Mutating a nanobody against a bacterial RNase III domain protein

Target sequence: MTKIQTNELPIRSYAYIGDAVYEVFVREKTIFLVTKPDKLHNITSSVVKAEFHTELLEKIQDFLNEEEKEIVRRARNLSVTTARRTNQTLHRLSTAFEALIGYLYLNDKNRLKALFEFIEPLIDEKII

Starting nanobody: EVQLVESGGGLVQAGGSLRLSCVASGITVSSNAFAWYRQPPGNERDWVATISRTMTSYADSVKGRFTVSRDNAKNTLYLQMNSLEPEDTATYYCWDAKREIWGQGTLVTVSS

Backbone model:
Amino acid sequence: MTKIQTNELPIRSYAYIGDAVYEVFVREKTIFLVTKPDKLHNITSSVVKAEFHTELLEKIQDFLNEEEKEIVRRARNLSVTTARRTNQTLHRLSTAFEALIGYLYLNDKNRLKALFEFIEPLIDEKII
Amino acid sequence: EVQLVESGGGLVQAGGSLRLSCVASGITVSSNAFAWYRQPPGNERDWVATISRTMTSYADSVKGRFTVSRDNAKNTLYLQMNSLEPEDTATYYCWDAKREIWGQGTLVTVSS
Repeated sequence: MTKIQTNELPIRSYAYIGDAVYEVFVREKTIFLVTKPDKLHNITSSVVKAEFHTELLEKIQDFLNEEEKEIVRRARNLSVTTARRTNQTLHRLSTAFEALIGYLYLNDKNRLKALFEFIEPLIDEKII
Repeated sequence: EVQLVESGGGLVQAGGSLRLSCVASGITVSSNAFAWYRQPPGNERDWVATISRTMTSYADSVKGRFTVSRDNAKNTLYLQMNSLEPEDTATYYCWDAKREIWGQGTLVTVSS
């Protein structure tokens, strides 16, 4: 089996792994909350949902370099066949945020760490 | 060409205060995200704080004691450090997020 280089993966592959990477980052924070398990799931869900990904993406524009902006642009240009326009835009933006995370996870972990440090106050605000 | 130059470091007693400056050239501080990092002697570089147009963020170890700010007219970033502790001893660097450019650093020594 021949492996594709990590900087040459499809956008959907970046989003696929980025979803998991972001979820781990969130759960590393929420596991220290003293609360019931079902409330813990609700809190975690509030910061992993597509609407929050979109908010984060908007807030980080000043942080992004040109390479990262290109990943975001490519993800936003993916074809979507859903019936509703609002849902399509939300899914594209959420996918773009996840693809950015996945791209950095595979290609520049130090950069990902810096991004996570930058957005952490926004996540903390939601989980308190 | 983008350059970042830190200044304001020095020796200070525990409980004291210092303000570090980072003067930018070739880039404007008003339109980019910037961060302060520090490198304690013999250790890796640690994140301290980040500032952008939309928000600021701080490492837990400095929250409530350090404040990051900027003066757009002087194209300068500041790190106000209050209630300094010996554990704050480090070389402090400013960092431009978009181009990942580092300053040369300024040494802060906090004596007990």

The target is a bacterial RNase III domain-containing protein, possibly just one domain of it. The site is mostly helical. One side carries the target's K59, D62 and F63, followed by the loop residues L64 and N65 and then K69, while the other carries R111, A114, E117, F118, P121 and L122. At the start, the nanobody's CDR1 meets D62 and F63, its CDR2 stretches from K59 across to F118 and L122, and its CDR3 lies against F63, R111 and A114.

Every structure and binding effect here is inferred by computation, and none has been observed experimentally. Numbering runs sequentially along each chain and follows no antibody scheme. Mutations are always in the nanobody, and each trial is made from, and compared with, the best design so far.

Trial 1 is S31T, at a CDR1 serine that only grazes the target's D62. The result is a predicted loss. Threonine grazes D62 in the same way, so the contacts do not explain why the extra methyl group is unwelcome.

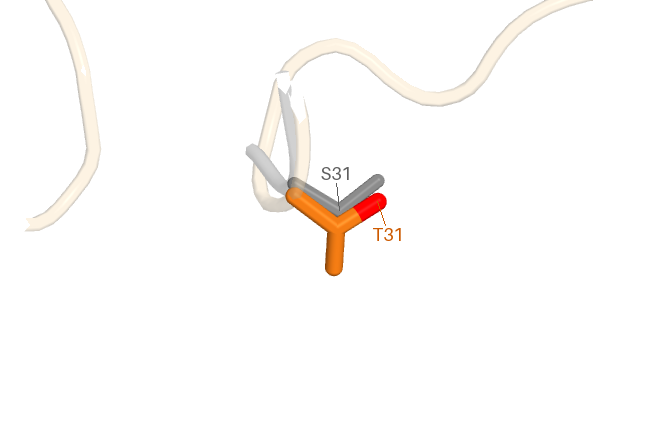
S31T, with the old side chain in gray and the new one in orange; target residues are blue in these close-ups, though none is near enough to appear here. Each close-up shows one of several predicted models, with close polar atoms joined by dashes; the discussion ignores those that don't recur across predictions.

Trial 2 is T54L + A97E. In CDR2, T54 hydrogen bonds to the backbone of the target's K59. In CDR3, A97 rests against the target's F63 and uses its own backbone to hydrogen bond to R111. Predicted binding is much weaker, and the complex can no longer be modelled reliably. Leucine has no hydroxyl to offer, and glutamate puts a charge beside an aromatic ring, so either could be responsible.

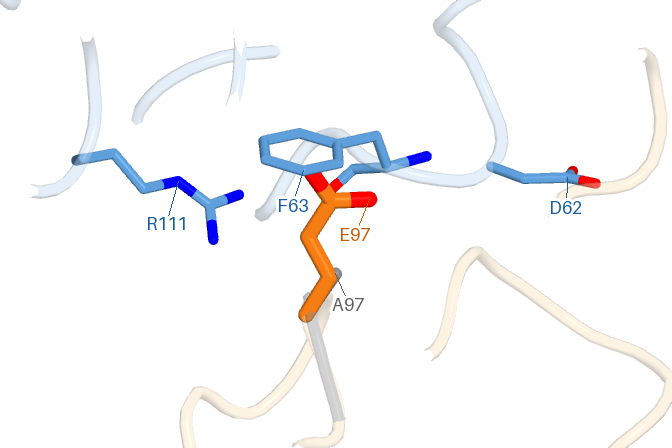
A97E laid onto the earlier pose, with the target's D62, F63 and R111.

Trial 3 combines N32S + T54S. N32 in CDR1 just brushes the target's D62, and T54 makes the hydrogen bond to the K59 backbone. This pair comes out ahead in the prediction and becomes the best design so far. S32 still only brushes D62, while S54 keeps the hydrogen bond and also nestles against K59. The nanobody's K98 gains contact with the target's L64. The smaller side chains may let the loops settle closer, though the credit cannot be divided between them.

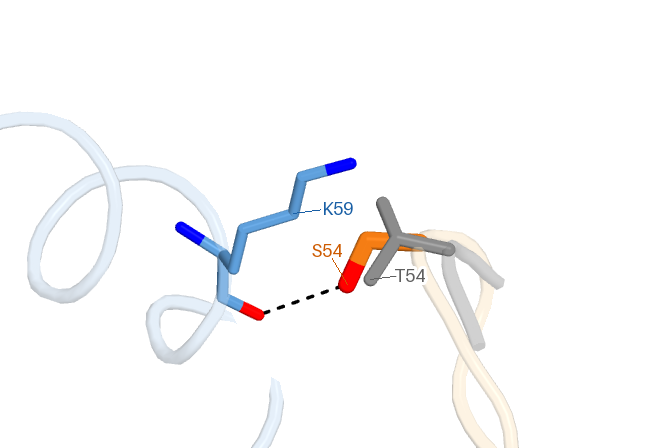
T54S beside the target's K59.

Trial 4 turns to CDR3 with K98R + R99N. K98 lies against the target's D62 and L64, near the positive K69, whereas R99 has no lasting partner. The outcome is a large predicted loss. R98 gives up the D62 and L64 contacts but remains near K69, N99 is just as unengaged as before, and the nanobody's E100 adds a hydrogen bond to the target's N65. Keeping the charge repulsion while losing the packing is a plausible cause, although R99N may contribute.

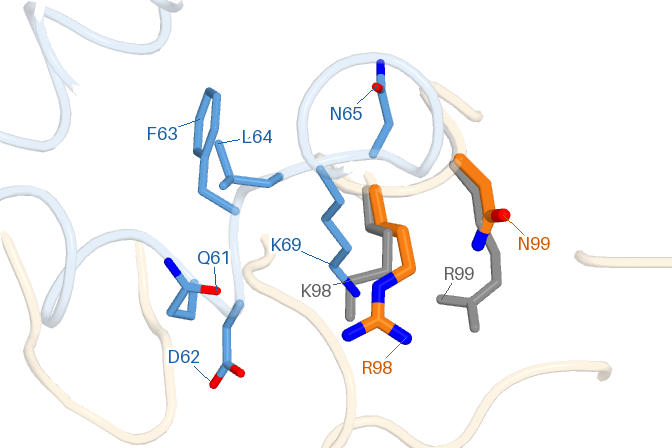
K98R + R99N, with the target's stretch from Q61 to N65 and its K69.

In trial 5, S32A + S52I, S32 is at the fringe of the target's D62 and S52 in CDR2 sits against F118. The variant is expected to be a much weaker binder, with no dependable placement on the target. A branched isoleucine may not fit where serine did, but the alanine is not tested separately.

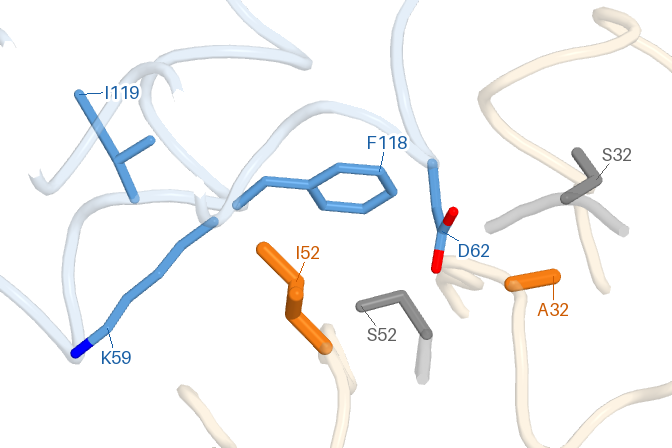
S32A + S52I, with the target's K59, D62, F118 and I119.

Trial 6 is E100D. This CDR3 glutamate lies along the target's R111 and forms a salt bridge with it, while also being near the acidic D108. The mutation falls far behind in the prediction. D100 holds no consistent contact, and the nanobody's S57 loses its packing against the target's F118. The charge is the same, so the likely problem is reach: aspartate is one methylene shorter.

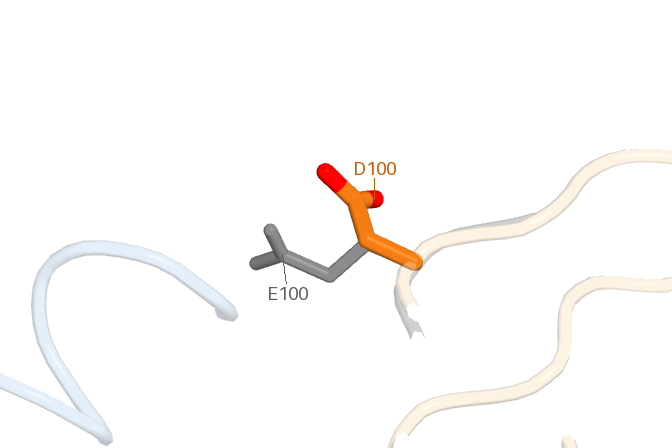
E100D, with the old binder laid onto the new pose and no target residue near enough to draw.

Trial 7 pairs T50Y + W95I. T50 in CDR2 touches the target's F118, and W95 in CDR3 covers F63 and A114. Predicted binding is weaker. The nanobody docks differently, with Y50 against the target's L90 and L93 and I95 only skimming T89. Adding bulk at one position while removing it at the other probably spoils the fit to the original hydrophobic patch.

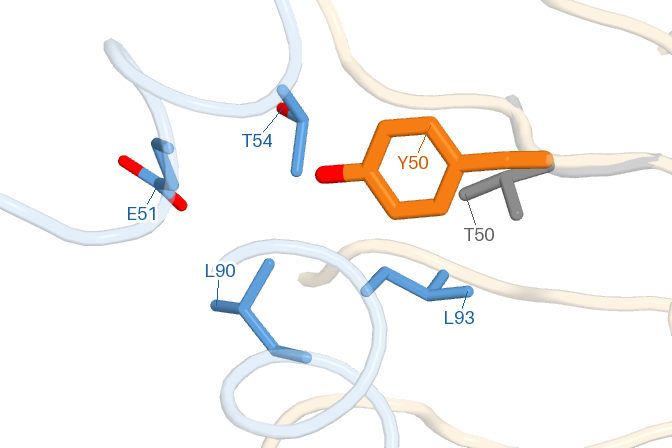
T50Y, with the old binder laid onto the new pose, near the target's E51, T54, L90 and L93.

Trial 8 is S54R + W95E, replacing the serine that hydrogen bonds to the target's K59 and the tryptophan over F63 and A114. A large predicted loss follows, and no convincing complex emerges. Both mutations have a possible cost: arginine brings positive charge toward a lysine, and glutamate puts a carboxylate on a nonpolar surface.

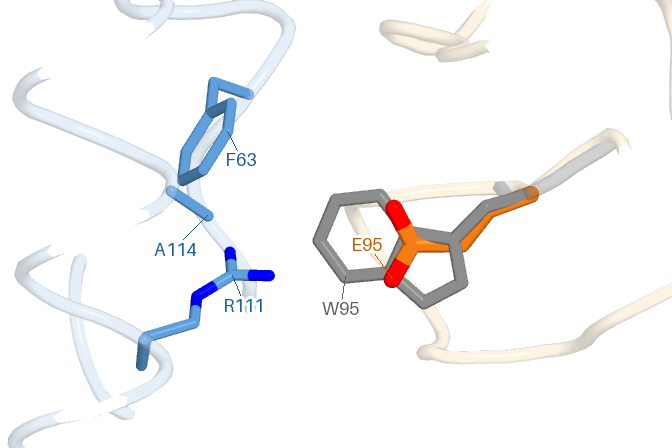
W95E laid onto the earlier pose, with the target's F63, R111 and A114.

Trial 9, E100M, swaps the salt bridge partner of the target's R111 for an uncharged side chain of similar length. Predicted binding is about the same, so E100 stays. M100 lies against the target's R111 and A114. The pose shifts, costing the nanobody's A33 its contact with F63, S54 its packing against K59, and S57 its hydrogen bond to the F118 backbone. Taken with E100D, this suggests that reaching R111 matters more than carrying a negative charge.

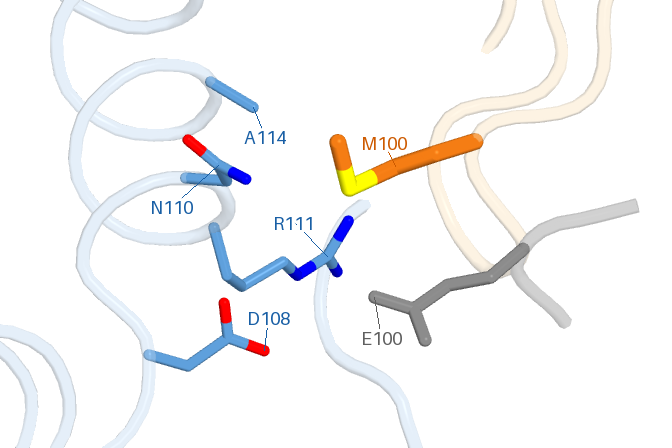
E100M among the target's D108, N110, R111 and A114.

Trial 10 is T50P + S52G, at two CDR2 residues that both touch the target's F118. The pair is expected to be a far weaker binder. P50 still meets F118, but G52 makes only glancing contact with it and D62. New contacts form from the nanobody's A33, Y37 and W47 to the target's F118, E117 and P121, respectively. Meanwhile, S54 lets go of K59 and S57 loses its hydrogen bond to F118. Proline and glycine both change backbone preferences, so a distorted CDR2 is a reasonable guess.

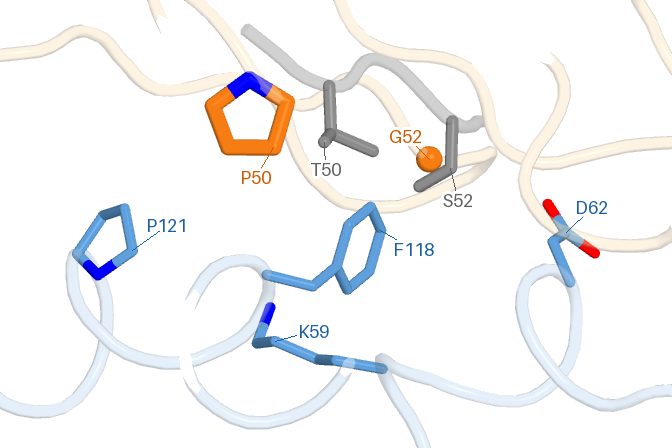
T50P + S52G, with the target's K59, D62, F118 and P121.

Trial 11 is A33S. This CDR1 alanine makes a backbone-to-backbone hydrogen bond with the target's D62 and sets its methyl group against F63. Predicted binding is much weaker, and the docking becomes uncertain. Serine could in principle make the same backbone bond, so the likelier trouble is a hydroxyl in a snug, nonpolar spot.

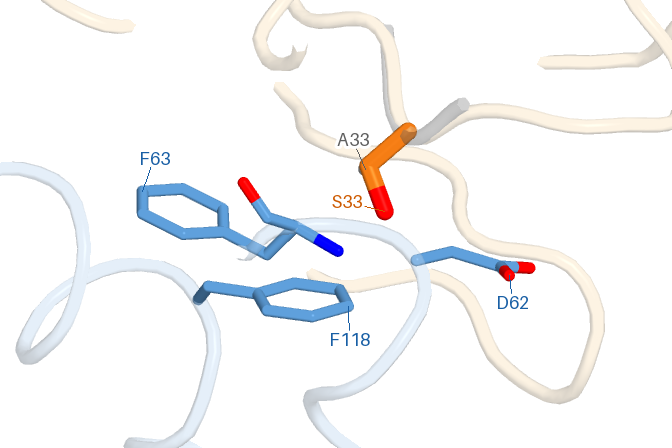
A33S laid onto the earlier pose, with the target's D62, F63 and F118.

Trial 12 tries S57D. S57 in CDR2 hydrogen bonds to the backbone of the target's F118 and fits against F118 and P121. It comes out far behind in the prediction, without a trustworthy bound structure. Aspartate is larger and cannot donate a hydrogen bond as serine does, and its charge may also sit poorly near the target's E117.

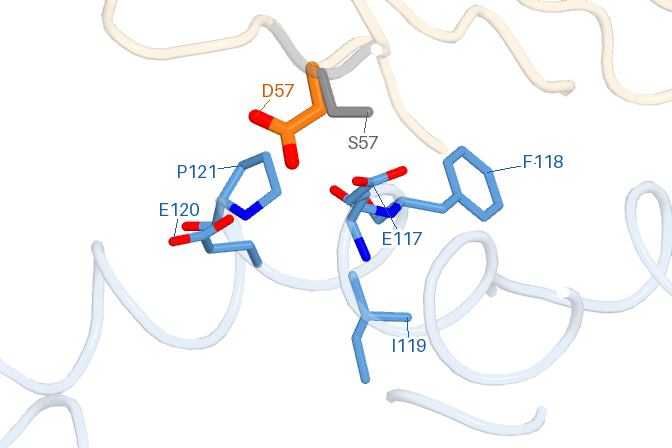
S57D laid onto the earlier pose, beside the target's stretch from E117 to P121.

Trial 13 is R53L + E100Y. R53 in CDR2 holds the target's D62 through a backbone hydrogen bond and a salt bridge, and E100 pairs with R111. Here there is a predicted loss. The nanobody takes a different pose, with L53 just reaching the target's E125 and Y100 against E58 and K59. Removing both salt bridges may loosen the original orientation, but so may the new side chains' shapes.

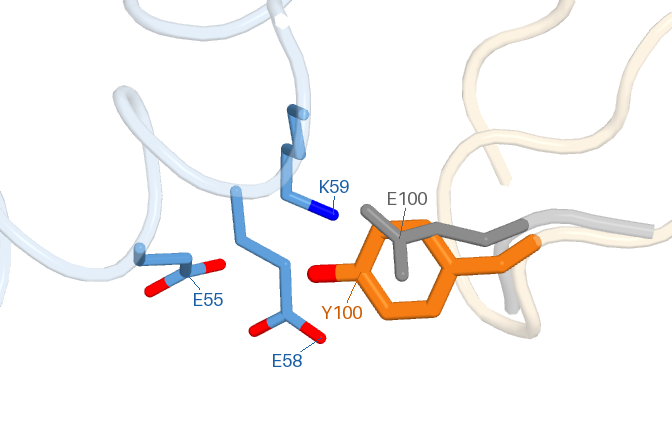
E100Y, with the old binder laid onto the new pose, near the target's E55, E58 and K59.

Trial 14 takes A97E alone, at the alanine that touches the target's F63 and hydrogen bonds to R111 through its backbone. The predicted loss is large, and again no reliable complex forms. Although an arginine is nearby, the space against F63 seems to suit a small nonpolar group. This mutation could account for trial 2 on its own, which leaves the effect of T54L unknown.

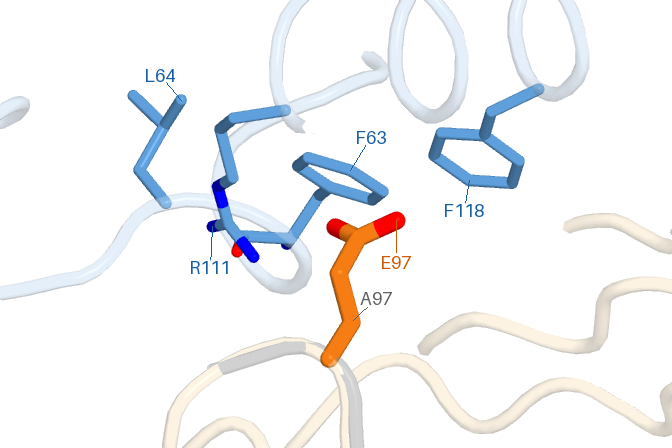
A97E laid onto the earlier pose, with the target's F63, L64, R111 and F118.

Trial 15 is S32Y + S54Q, changing the serine at the edge of the target's D62 and the one bonded to the K59 backbone. The prediction comes out about level, and both serines stay. Y32 hardly engages D62, but Q54 lies against K59 and D62 and hydrogen bonds to D62, including its backbone. The nanobody's S52 and M55 gain contact with D62 and K59, respectively. On the other hand, K98 loses its packing, E100 loses its salt bridge, and the nanobody's D60 approaches the target's similarly charged D124. The gains and losses appear to cancel.

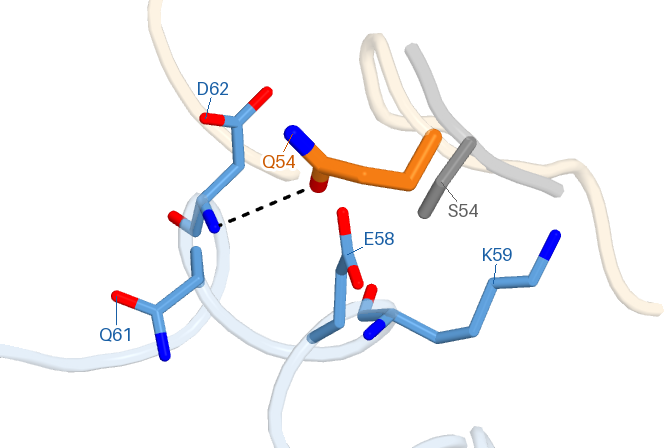
S54Q with the target's E58, K59, Q61 and D62.

Trial 16, S57V, returns to the serine that touches the target's F118 and P121 and bonds to the F118 backbone. Valine there is expected to make a much weaker binder, and its position on the target is unresolved. Since an uncharged replacement fares like aspartate, the lost hydroxyl or the added bulk is a better shared explanation than charge.

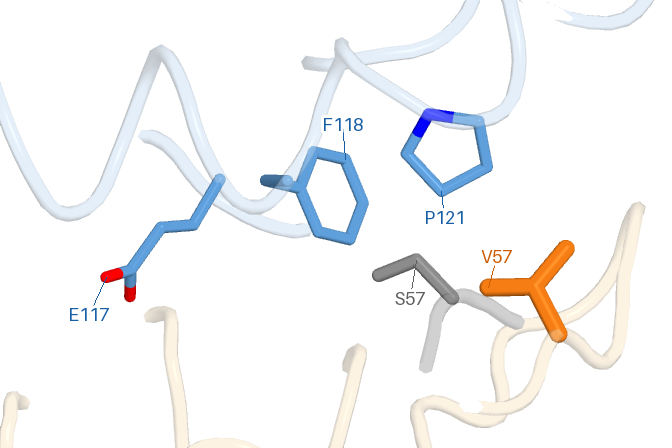
S57V beside the target's E117, F118 and P121.

Trial 17 is S54W, at the serine tucked against the target's K59 and bonded to its backbone. Predicted binding is far weaker, with no well-defined complex. Glutamine was accommodated here alongside S32Y, so size alone is probably not the rule. A broad, rigid indole may be unable to adjust and find hydrogen bonds as a flexible amide can.

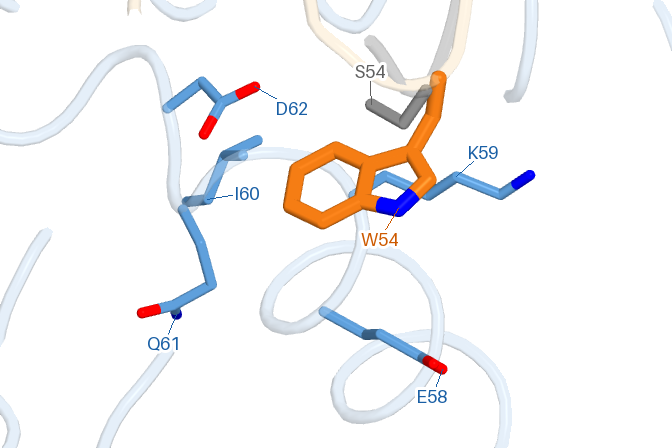
S54W laid onto the earlier pose, beside the target's stretch from E58 to D62.

Trial 18 combines S57Y + E100Q, altering the serine at the target's F118 and P121 and the glutamate paired with R111. The variant lands far behind in the prediction and cannot be placed with any certainty. Tyrosine is the stronger suspect, given the other mutations at 57 and the tolerance for an uncharged methionine at 100, but this trial does not separate the two.

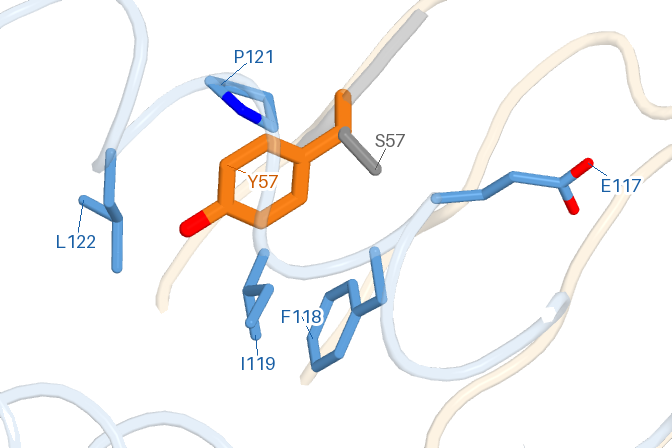
S57Y laid onto the earlier pose, with the target's E117, F118, I119, P121 and L122.

Trial 19 is M55F. This CDR2 methionine lies across the target's F118, P121 and L122. The mutation gives a predicted gain and is kept. F55 retains F118 and L122 and trades P121 for K59, so the ring may help by spanning the two sides of the site. The nanobody's A33 moves from the target's F63 to F118, W47 moves from E117 to P121, and S52 gains a hydrogen bond to D62. R53 loses its salt bridge to D62, which suggests that this charge pair is dispensable here.

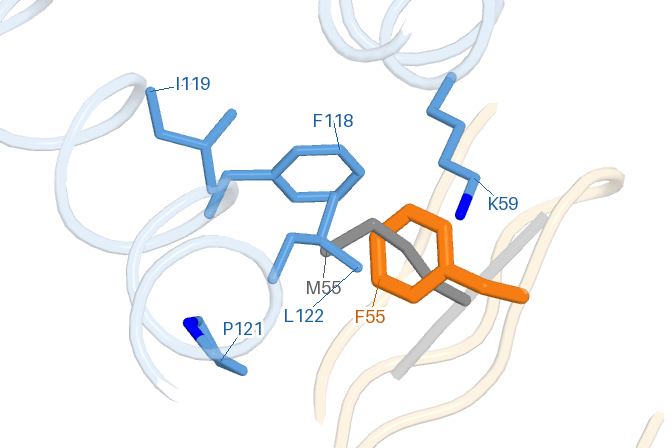
M55F among the target's K59, F118, I119, P121 and L122.

The best design overall carries N32S + T54S + M55F. It is expected to be a much stronger binder than the starting nanobody, and its interface is predicted with confidence.

Final nanobody: EVQLVESGGGLVQAGGSLRLSCVASGITVSSSAFAWYRQPPGNERDWVATISRSFTSYADSVKGRFTVSRDNAKNTLYLQMNSLEPEDTATYYCWDAKREIWGQGTLVTVSS

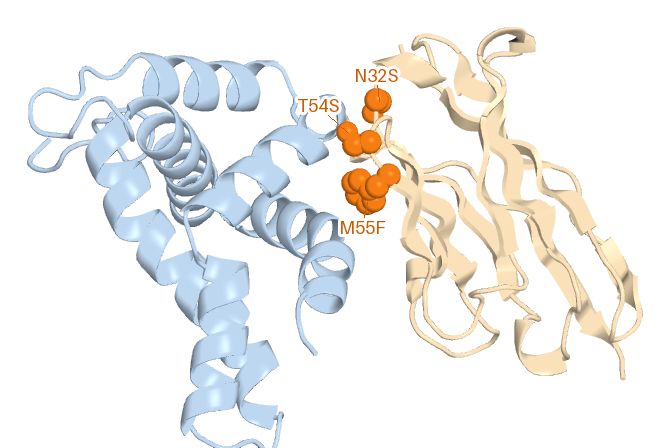
The final complex, with the target in pale blue, the nanobody in pale orange and the side chains that differ from the start as orange spheres.

For this target, the predictions favor a binder that covers the hydrophobic surface of F63, A114, F118, P121 and L122 while hydrogen bonding to D62 and R111. In the nanobody, F55 supplies an aromatic ring against the target's K59, F118 and L122. W47, T50 and W95 complete the cover, although none was mutated alone.

Around them, the predictions favor small side chains: alanine at 33 and 97, whose backbones bond to the target's D62 and R111, and serine at 57 against P121. Serine at 52 bonds to D62 and is worth keeping, though it was changed only in pairs. Position 54 suits serine, or perhaps a flexible polar residue, while the peripheral position 32 seems permissive. Position 100 needs enough length to reach the target's R111, with glutamate and methionine about equal, and lysine at 98 provides contact with the L64 and N65 loop.

The things to avoid, as modelled, are a hydroxyl at 33, glutamate at 97, tryptophan at 54, a shortened side chain at 100, and replacing the serine at 57. Even conservative swaps such as S31T and E100D carry a predicted cost, so exact fit seems to count for more here than chemical similarity.